User: The target is a DUF3244 domain-containing protein from Clostridium: MKKLKKLIIYTFIILSIITNTSINANAHASEPVPTAKIYTEGIYHFDKSIGKKVTLKLITPQKPITVIIIEDEHDKLKYYFNLNKNIPLTDVFLDIPISKHTVLLEGPGQLSLTFEE

The starting design is a 67-residue minibinder: PSLKELLEIDLKQLEAEFKRKLKMLYEKFPGGEPEPQLQILKEVIDVAPEISDTNIAIAIVEILENN

Structure prediction before any mutation:
Amino acid sequence: MKKLKKLIIYTFIILSIITNTSINANAHASEPVPTAKIYTEGIYHFDKSIGKKVTLKLITPQKPITVIIIEDEHDKLKYYFNLNKNIPLTDVFLDIPISKHTVLLEGPGQLSLTFEE
Amino acid sequence: PSLKELLEIDLKQLEAEFKRKLKMLYEKFPGGEPEPQLQILKEVIDVAPEISDTNIAIAIVEILENN
Repeated sequence: MKKLKKLIIYTFIILSIITNTSINANAHASEPVPTAKIYTEGIYHFDKSIGKKVTLKLITPQKPITVIIIEDEHDKLKYYFNLNKNIPLTDVFLDIPISKHTVLLEGPGQLSLTFEE
Repeated sequence: PSLKELLEIDLKQLEAEFKRKLKMLYEKFPGGEPEPQLQILKEVIDVAPEISDTNIAIAIVEILENN
């Protein structure tokens, strides 16, 4: 039964041309990251950051990393994506500050994070 | 049940599974510095794409039904 439901889900995903997911565009990759700390696999909470725009940049082009952003109040999955050599930079936009989220990183890669309003 | 209703039921089950696994992950880090727990982290990571796929499918069905 779950396999049939997955097949139904994948069929409808194929119909989507434009997803309302995280931005995976590299076309804007000319701006410098003003302050970058290197993050690896782990669980992170950024208590002092009030930003709602998070720029994630893969520092290790040959080593990917998976990013999960969870809204803490209800343990709600907000973003799920993978940074890799094909998609090394992305921006995510949050409804509430990053300080109310938990960031999970999984994989061998290293990335930098920048928080903006 | 409609396709949307089946997807919404599956989404609720996935969200419950995600919350259970997330609670297990956070219980391993009750305070102090977080330590990586690769197996539990991977279990949380495995549920996330299914939730994302289900949400996208629901959004597509909503668009198709509003034609």

Where do they meet?

Advisor: The binder's two helices and connecting loop cover target strands bearing hydrophobic I43, I68, I70, L77 and L104, along with Y80 and E106. They also reach a target helix carrying K6, I9 and F12. All structures and effects here are computed rather than measured, with outcomes reflecting how a prediction model rates the interface.

User: Binder K42, in helix 2, forms a salt bridge with target E106. What does K42L do?

Advisor: The mutant is predicted to bind worse, so the start remains the running best. No reliable pose emerges, but leucine cannot pair with a carboxylate, which may explain the loss.

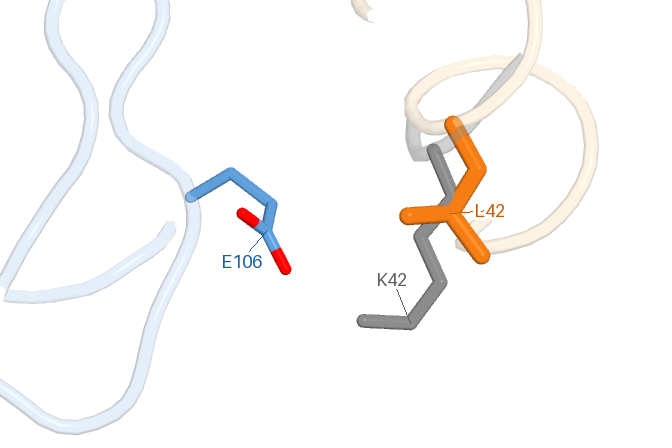
K42L beside target E106, with the old side chain gray, the new one orange and target residues blue. In every panel, a dashed line is a polar contact in that particular model; the text counts only contacts that most of the models share.

User: What about Y26M+I45Q? Binder Y26 in helix 1 touches target T102, while I45 in helix 2 rests on target T66, I68 and E106.

Advisor: This is a predicted loss, and neither mutation stays. The binder's placement becomes uncertain. Polar glutamine may suit target I68 poorly, though losing the tyrosine ring could also matter.

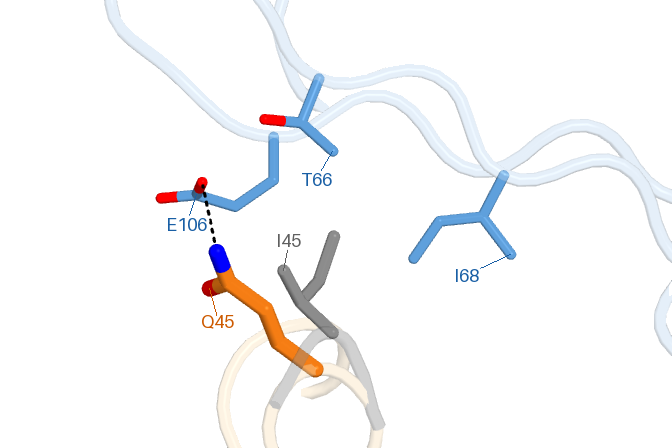
I45Q with target T66, I68 and E106.

User: And E35V, at a binder loop position with no persistent target contact?

Advisor: The prediction is about level, so E35 stays. Valine finds no steady partner either. The pose shifts, adding hydrogen bonds to target T102 and E41 while shedding some packing on L104, E106 and T66, changes that may cancel.

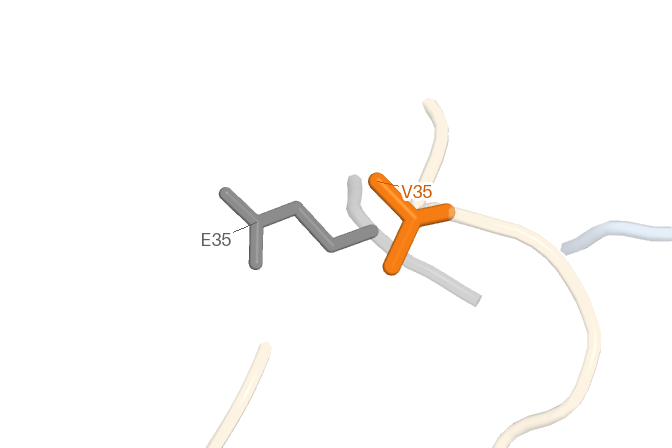
E35V, with no target residue near enough to draw.

User: Binder P49, in helix 2, lies against target Y80. How does P49E fare?

Advisor: It brings a large predicted gain and becomes the running best. Glutamate still lies against Y80, but the pose moves: binder F18 reaches target I68, and binder S52 replaces A48 against Y80. Proline lacks a backbone amide hydrogen and disrupts helices, so removing it plausibly lets helix 2 settle better.

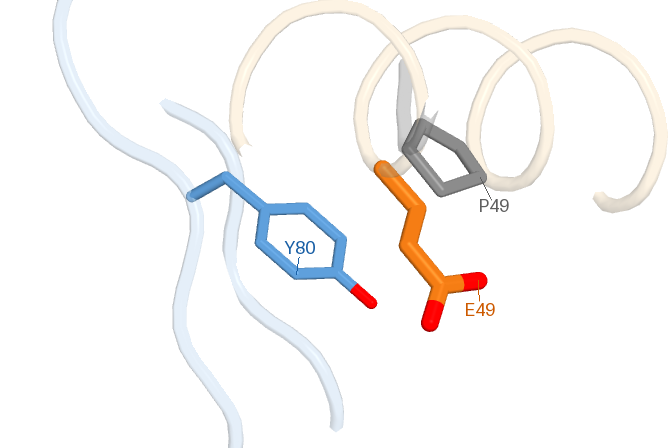
P49E beside target Y80.

User: With P49E in place, binder E35 still has no steady partner. What does E35V do here?

Advisor: Again the prediction hardly moves, and the mutation is dropped. Valine grazes target E41 and G42, and binder Q37 gains a backbone hydrogen bond to E41. The side chain probably buries too little to matter.

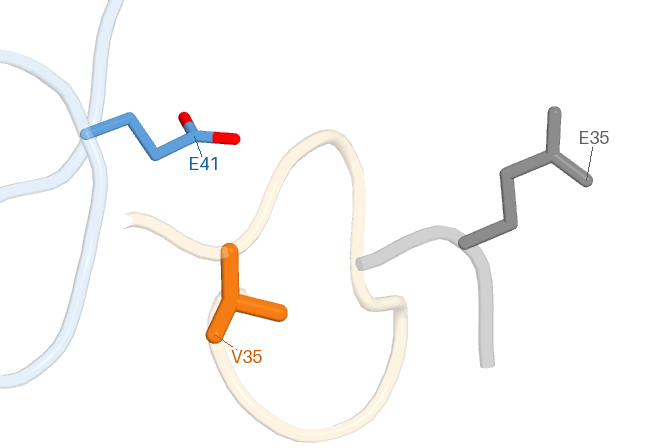
E35V near target E41, with the old binder laid onto the new pose.

User: Binder V44, in helix 2, only brushes target I68 and L104. What about V44M?

Advisor: The modelled interface deteriorates sharply, so valine stays. Methionine settles against target L104, while binder F18 loses target I68, binder Y26 trades packing for a hydrogen bond at target T102, and binder A48 regains target Y80. The longer side chain may crowd the helices out of their preferred fit.

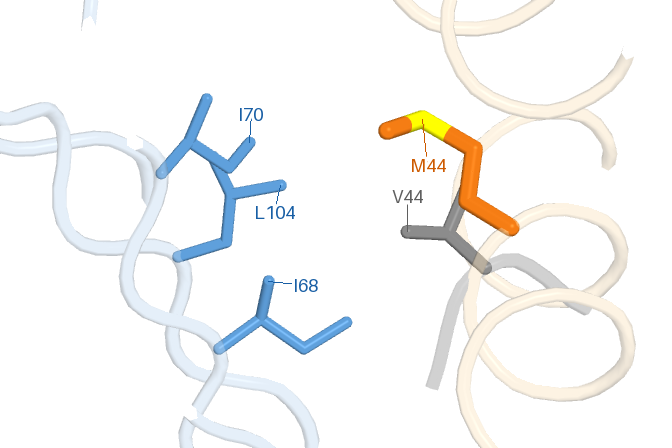
V44M among target I68, I70 and L104.

User: How about L25A+I45S? Binder L25 in helix 1 covers target I43 and L104, and I45 touches target T66, I68 and E106.

Advisor: The pair roughly ties with the running best in the prediction and is not kept. Alanine scarcely reaches I43, while serine hydrogen-bonds to E106. Binder L41 and V44 pick up target I43 and L104 respectively, so neighbours may compensate for the smaller side chains.

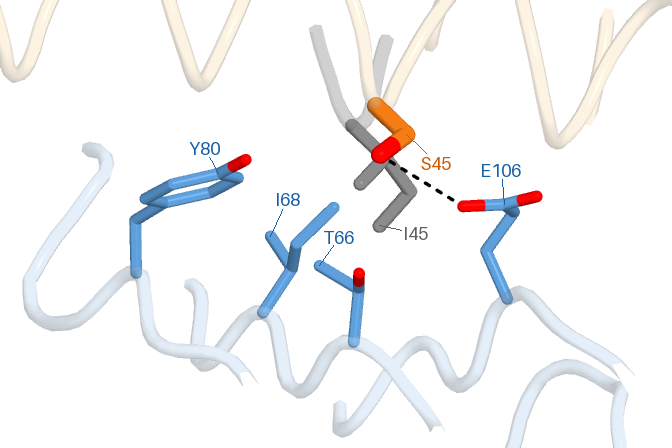
I45S with target T66, I68, Y80 and E106.

User: In the running best, binder K42 leans on target E106. What follows from K42N?

Advisor: This mutant is expected to be a weaker binder and is set aside. Asparagine hardly reaches E106, and binder F18 loses target I68, although binder I60 gains target I13. A short, neutral side chain seems a poor substitute for lysine here.

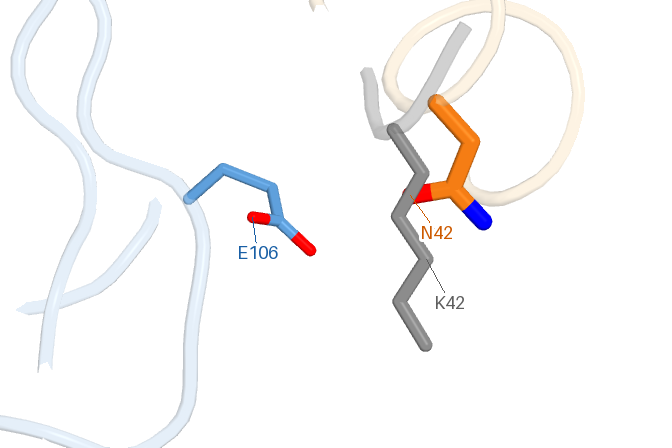
K42N beside target E106.

User: Binder E49 sits against target Y80. And E49Y?

Advisor: It comes out behind in the prediction, so E49 stays. Tyrosine keeps the Y80 contact, and others appear, including a salt bridge from binder E50 to target K6. The contacts do not explain this loss.

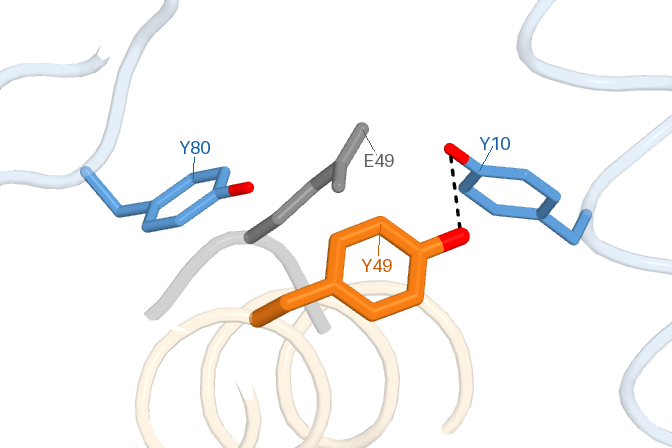
E49Y with target Y10 and Y80.

User: What if K42M replaces the binder lysine lying against target E106?

Advisor: Predicted binding is worse, and lysine is retained. Methionine still touches E106, but the pose shifts and binder F18 leaves target I68. Together with leucine and asparagine, this suggests that positive charge matters beyond length or packing.

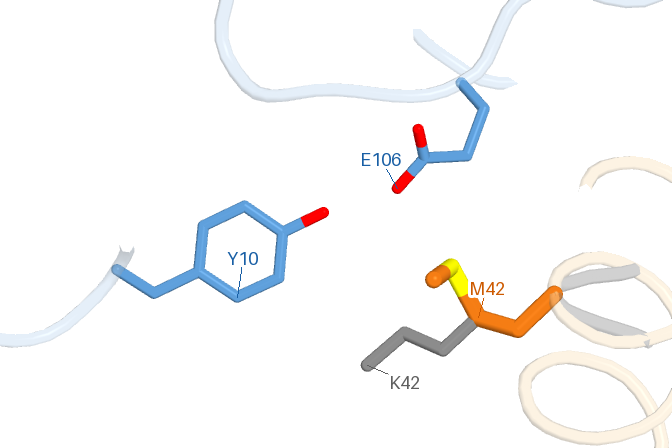
K42M with target Y10 and E106, the old binder laid onto the new pose.

User: Binder F18, in helix 1, contacts target I68, I70 and L77. What does F18I do?

Advisor: The predicted loss is large, and F18 stays. The mutant has no dependable pose. Isoleucine is hydrophobic too, but its shorter, branched shape probably cannot span this patch as the ring does.

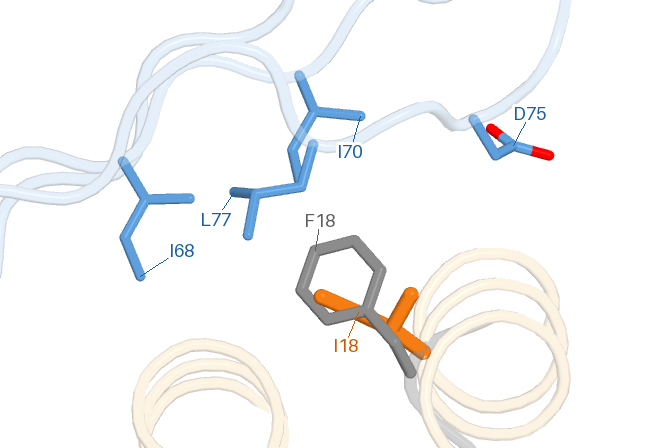
F18I with target I68, I70, D75 and L77.

User: Neither E33 nor Q37, in the binder loop, holds a steady target contact. What about E33G+Q37G?

Advisor: The modelled interface improves, making this the running best, with P49E retained. Binder G33 and E35 form backbone-to-backbone hydrogen bonds with target I43 and E41 respectively, and binder G37 bonds through its backbone to E41. Glycine's flexibility may let the loop lie along the target, though neither mutation can be credited alone.

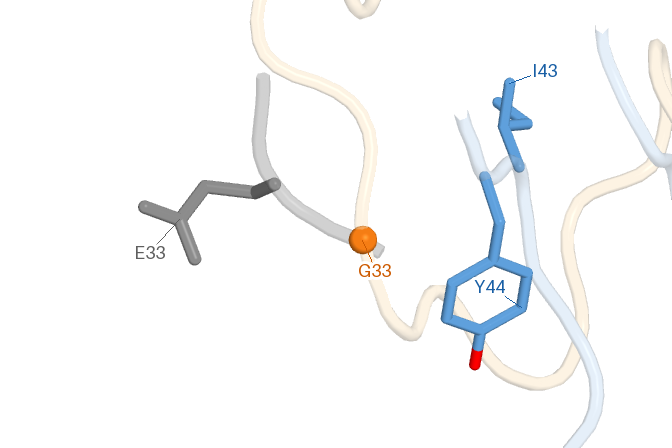
E33G with target I43 and Y44, the old binder laid onto the new pose.

User: Binder E49 now makes a salt bridge to target K6 and touches target Y80. What happens with E49P?

Advisor: The mutant is expected to be a much weaker binder and is discarded. It cannot be placed with confidence. Proline removes the charge and probably distorts helix 2, consistent with the earlier comparison at this position.

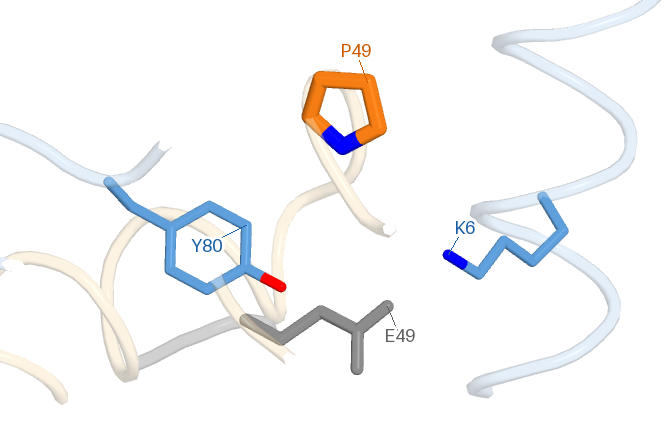
E49P with target K6 and Y80, the mutant laid onto the earlier design's pose.

User: And K42E+D53A? Binder K42 touches target E106, while D53 in helix 2 pairs with target K6 and contacts I9.

Advisor: A predicted loss leaves the running best unchanged. Binder E42 puts a negative charge beside target E106. Alanine keeps I9 but loses the salt bridge, and binder I56 and I60 lose contacts on the target helix. Both charge changes could contribute.

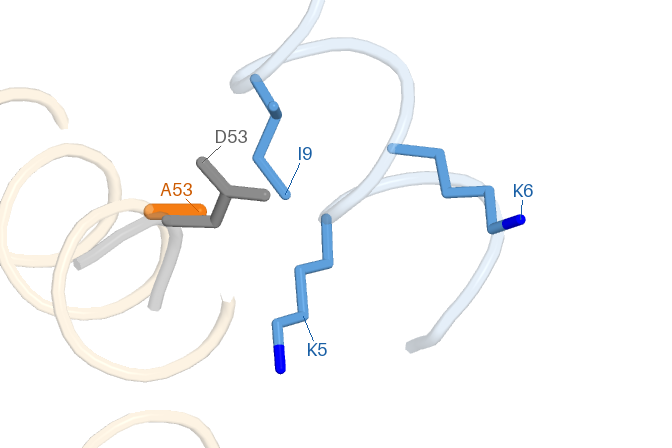
D53A with target K5, K6 and I9.

User: Binder K19, in helix 1, skims target H74 and D75. How does K19R compare?

Advisor: Predicted binding is essentially unchanged, so K19 stays. Arginine rests against D75 without forming a salt bridge, and this extra contact apparently adds little.

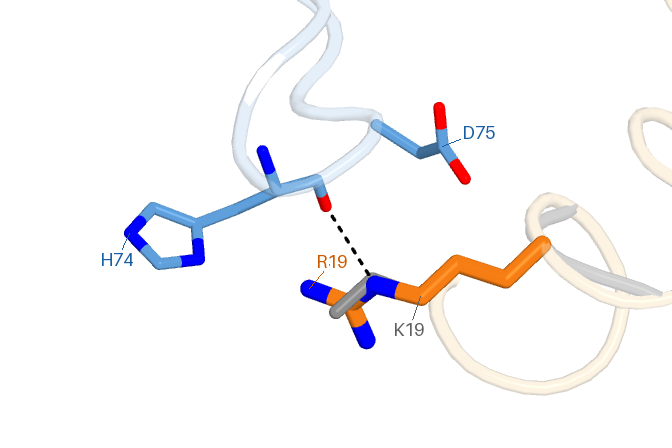
K19R near target H74 and D75.

User: What about L6V+I51L? Binder L6 in helix 1 grazes target M1, and I51 in helix 2 touches target L77.

Advisor: They come out about even in the prediction and are not carried forward. Valine contacts M1 more fully and leucine keeps L77, suggesting that these conservative swaps preserve the hydrophobic fit.

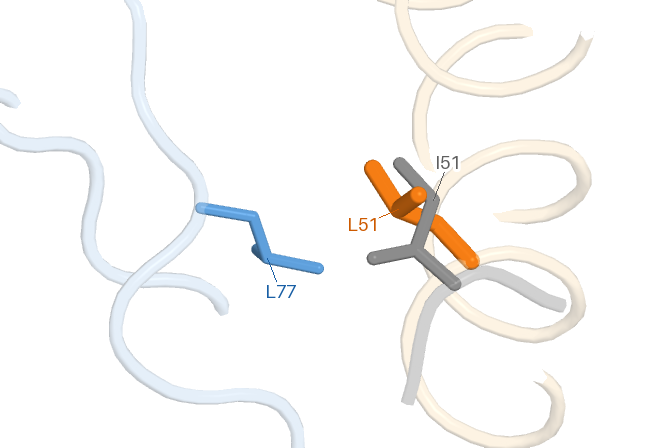
I51L beside target L77.

User: Binder L22, in helix 1, sits on target I70 and D75. What does L22M give?

Advisor: It is predicted to bind worse, so leucine remains. Methionine keeps both contacts and binder Y26 gains a hydrogen bond to D75, but binder F18 loses target I68. Leucine's compact shape may support the neighbouring packing better.

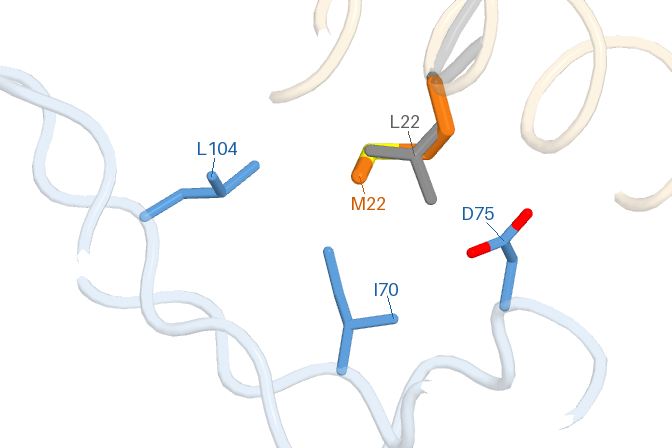
L22M with target I70, D75 and L104.

User: And D53M+I63L? Binder D53 pairs with target K6 and touches I9, while I63 in helix 2 meets target F12.

Advisor: There is little predicted difference, and neither is adopted. Methionine lies against K6 and I9, and leucine keeps F12. Binder positions 49 and 53 both lose their salt bridges to K6, so nonpolar packing may be compensating.

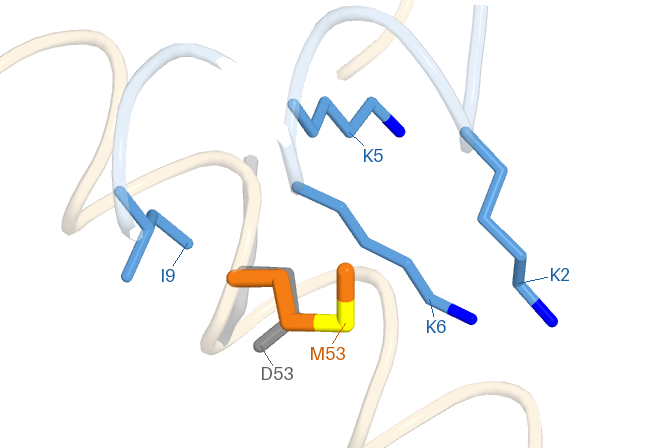
D53M with target K2, K5, K6 and I9.

User: How about E35D+D53N? Binder E35 shares a backbone hydrogen bond with target E41, and D53 engages target K6 and I9.

Advisor: This mutant falls behind in the prediction and is dropped. Aspartate only brushes target E41 and G42, and asparagine has no lasting contact. Binder E49, E50 and T54 also lose interactions with target K6, K2 and K5 respectively. Either the loop or the helix change could be responsible.

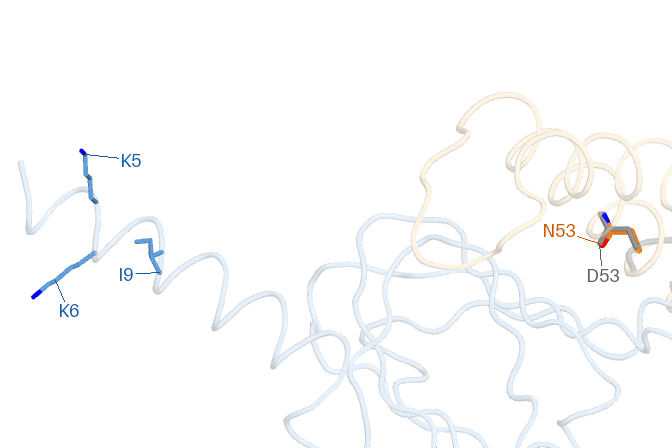
D53N with target K5, K6 and I9.

User: Which design is best overall?

Advisor: It carries E33G+Q37G+P49E, has a confidently modelled interface, and is predicted to bind far better than the start: PSLKELLEIDLKQLEAEFKRKLKMLYEKFPGGGPEPGLQILKEVIDVAEEISDTNIAIAIVEILENN

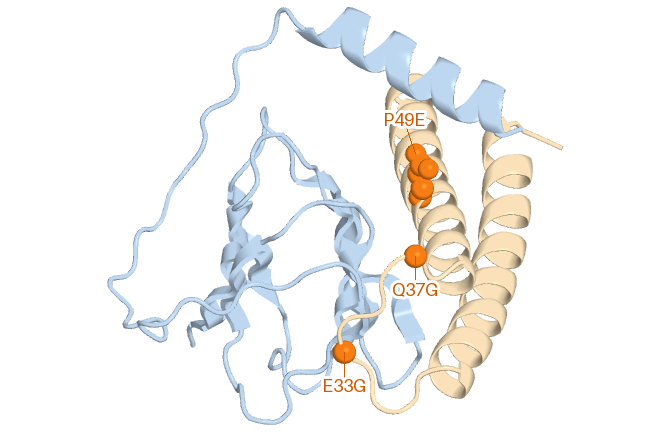
The final complex, with the target pale blue, the binder pale orange and side chains differing from the start as orange spheres.

User: What does this target want from a binder?

Advisor: The predictions favor hydrophobic cover over the target strands, especially aromatic binder F18 across target I68, I70 and L77, with binder L22 alongside and a compact valine at 44. Binder L25, L41 and I45 extend that cover, although shrinking 25 and 45 together is tolerated.

Around this core, they favor a positive side chain at binder 42 beside target E106, glutamate at 49 near target K6 and Y80, and glycines at 33 and 37 in a loop whose backbone bonds to target E41 and I43. On the target helix, binder I56, I60 and I63 supply nonpolar packing, while position 53 seems to need contact with both K6 and I9.

They disfavor proline or tyrosine at binder 49, isoleucine at 18, methionine at 22 or 44, and loss of the positive charge at 42.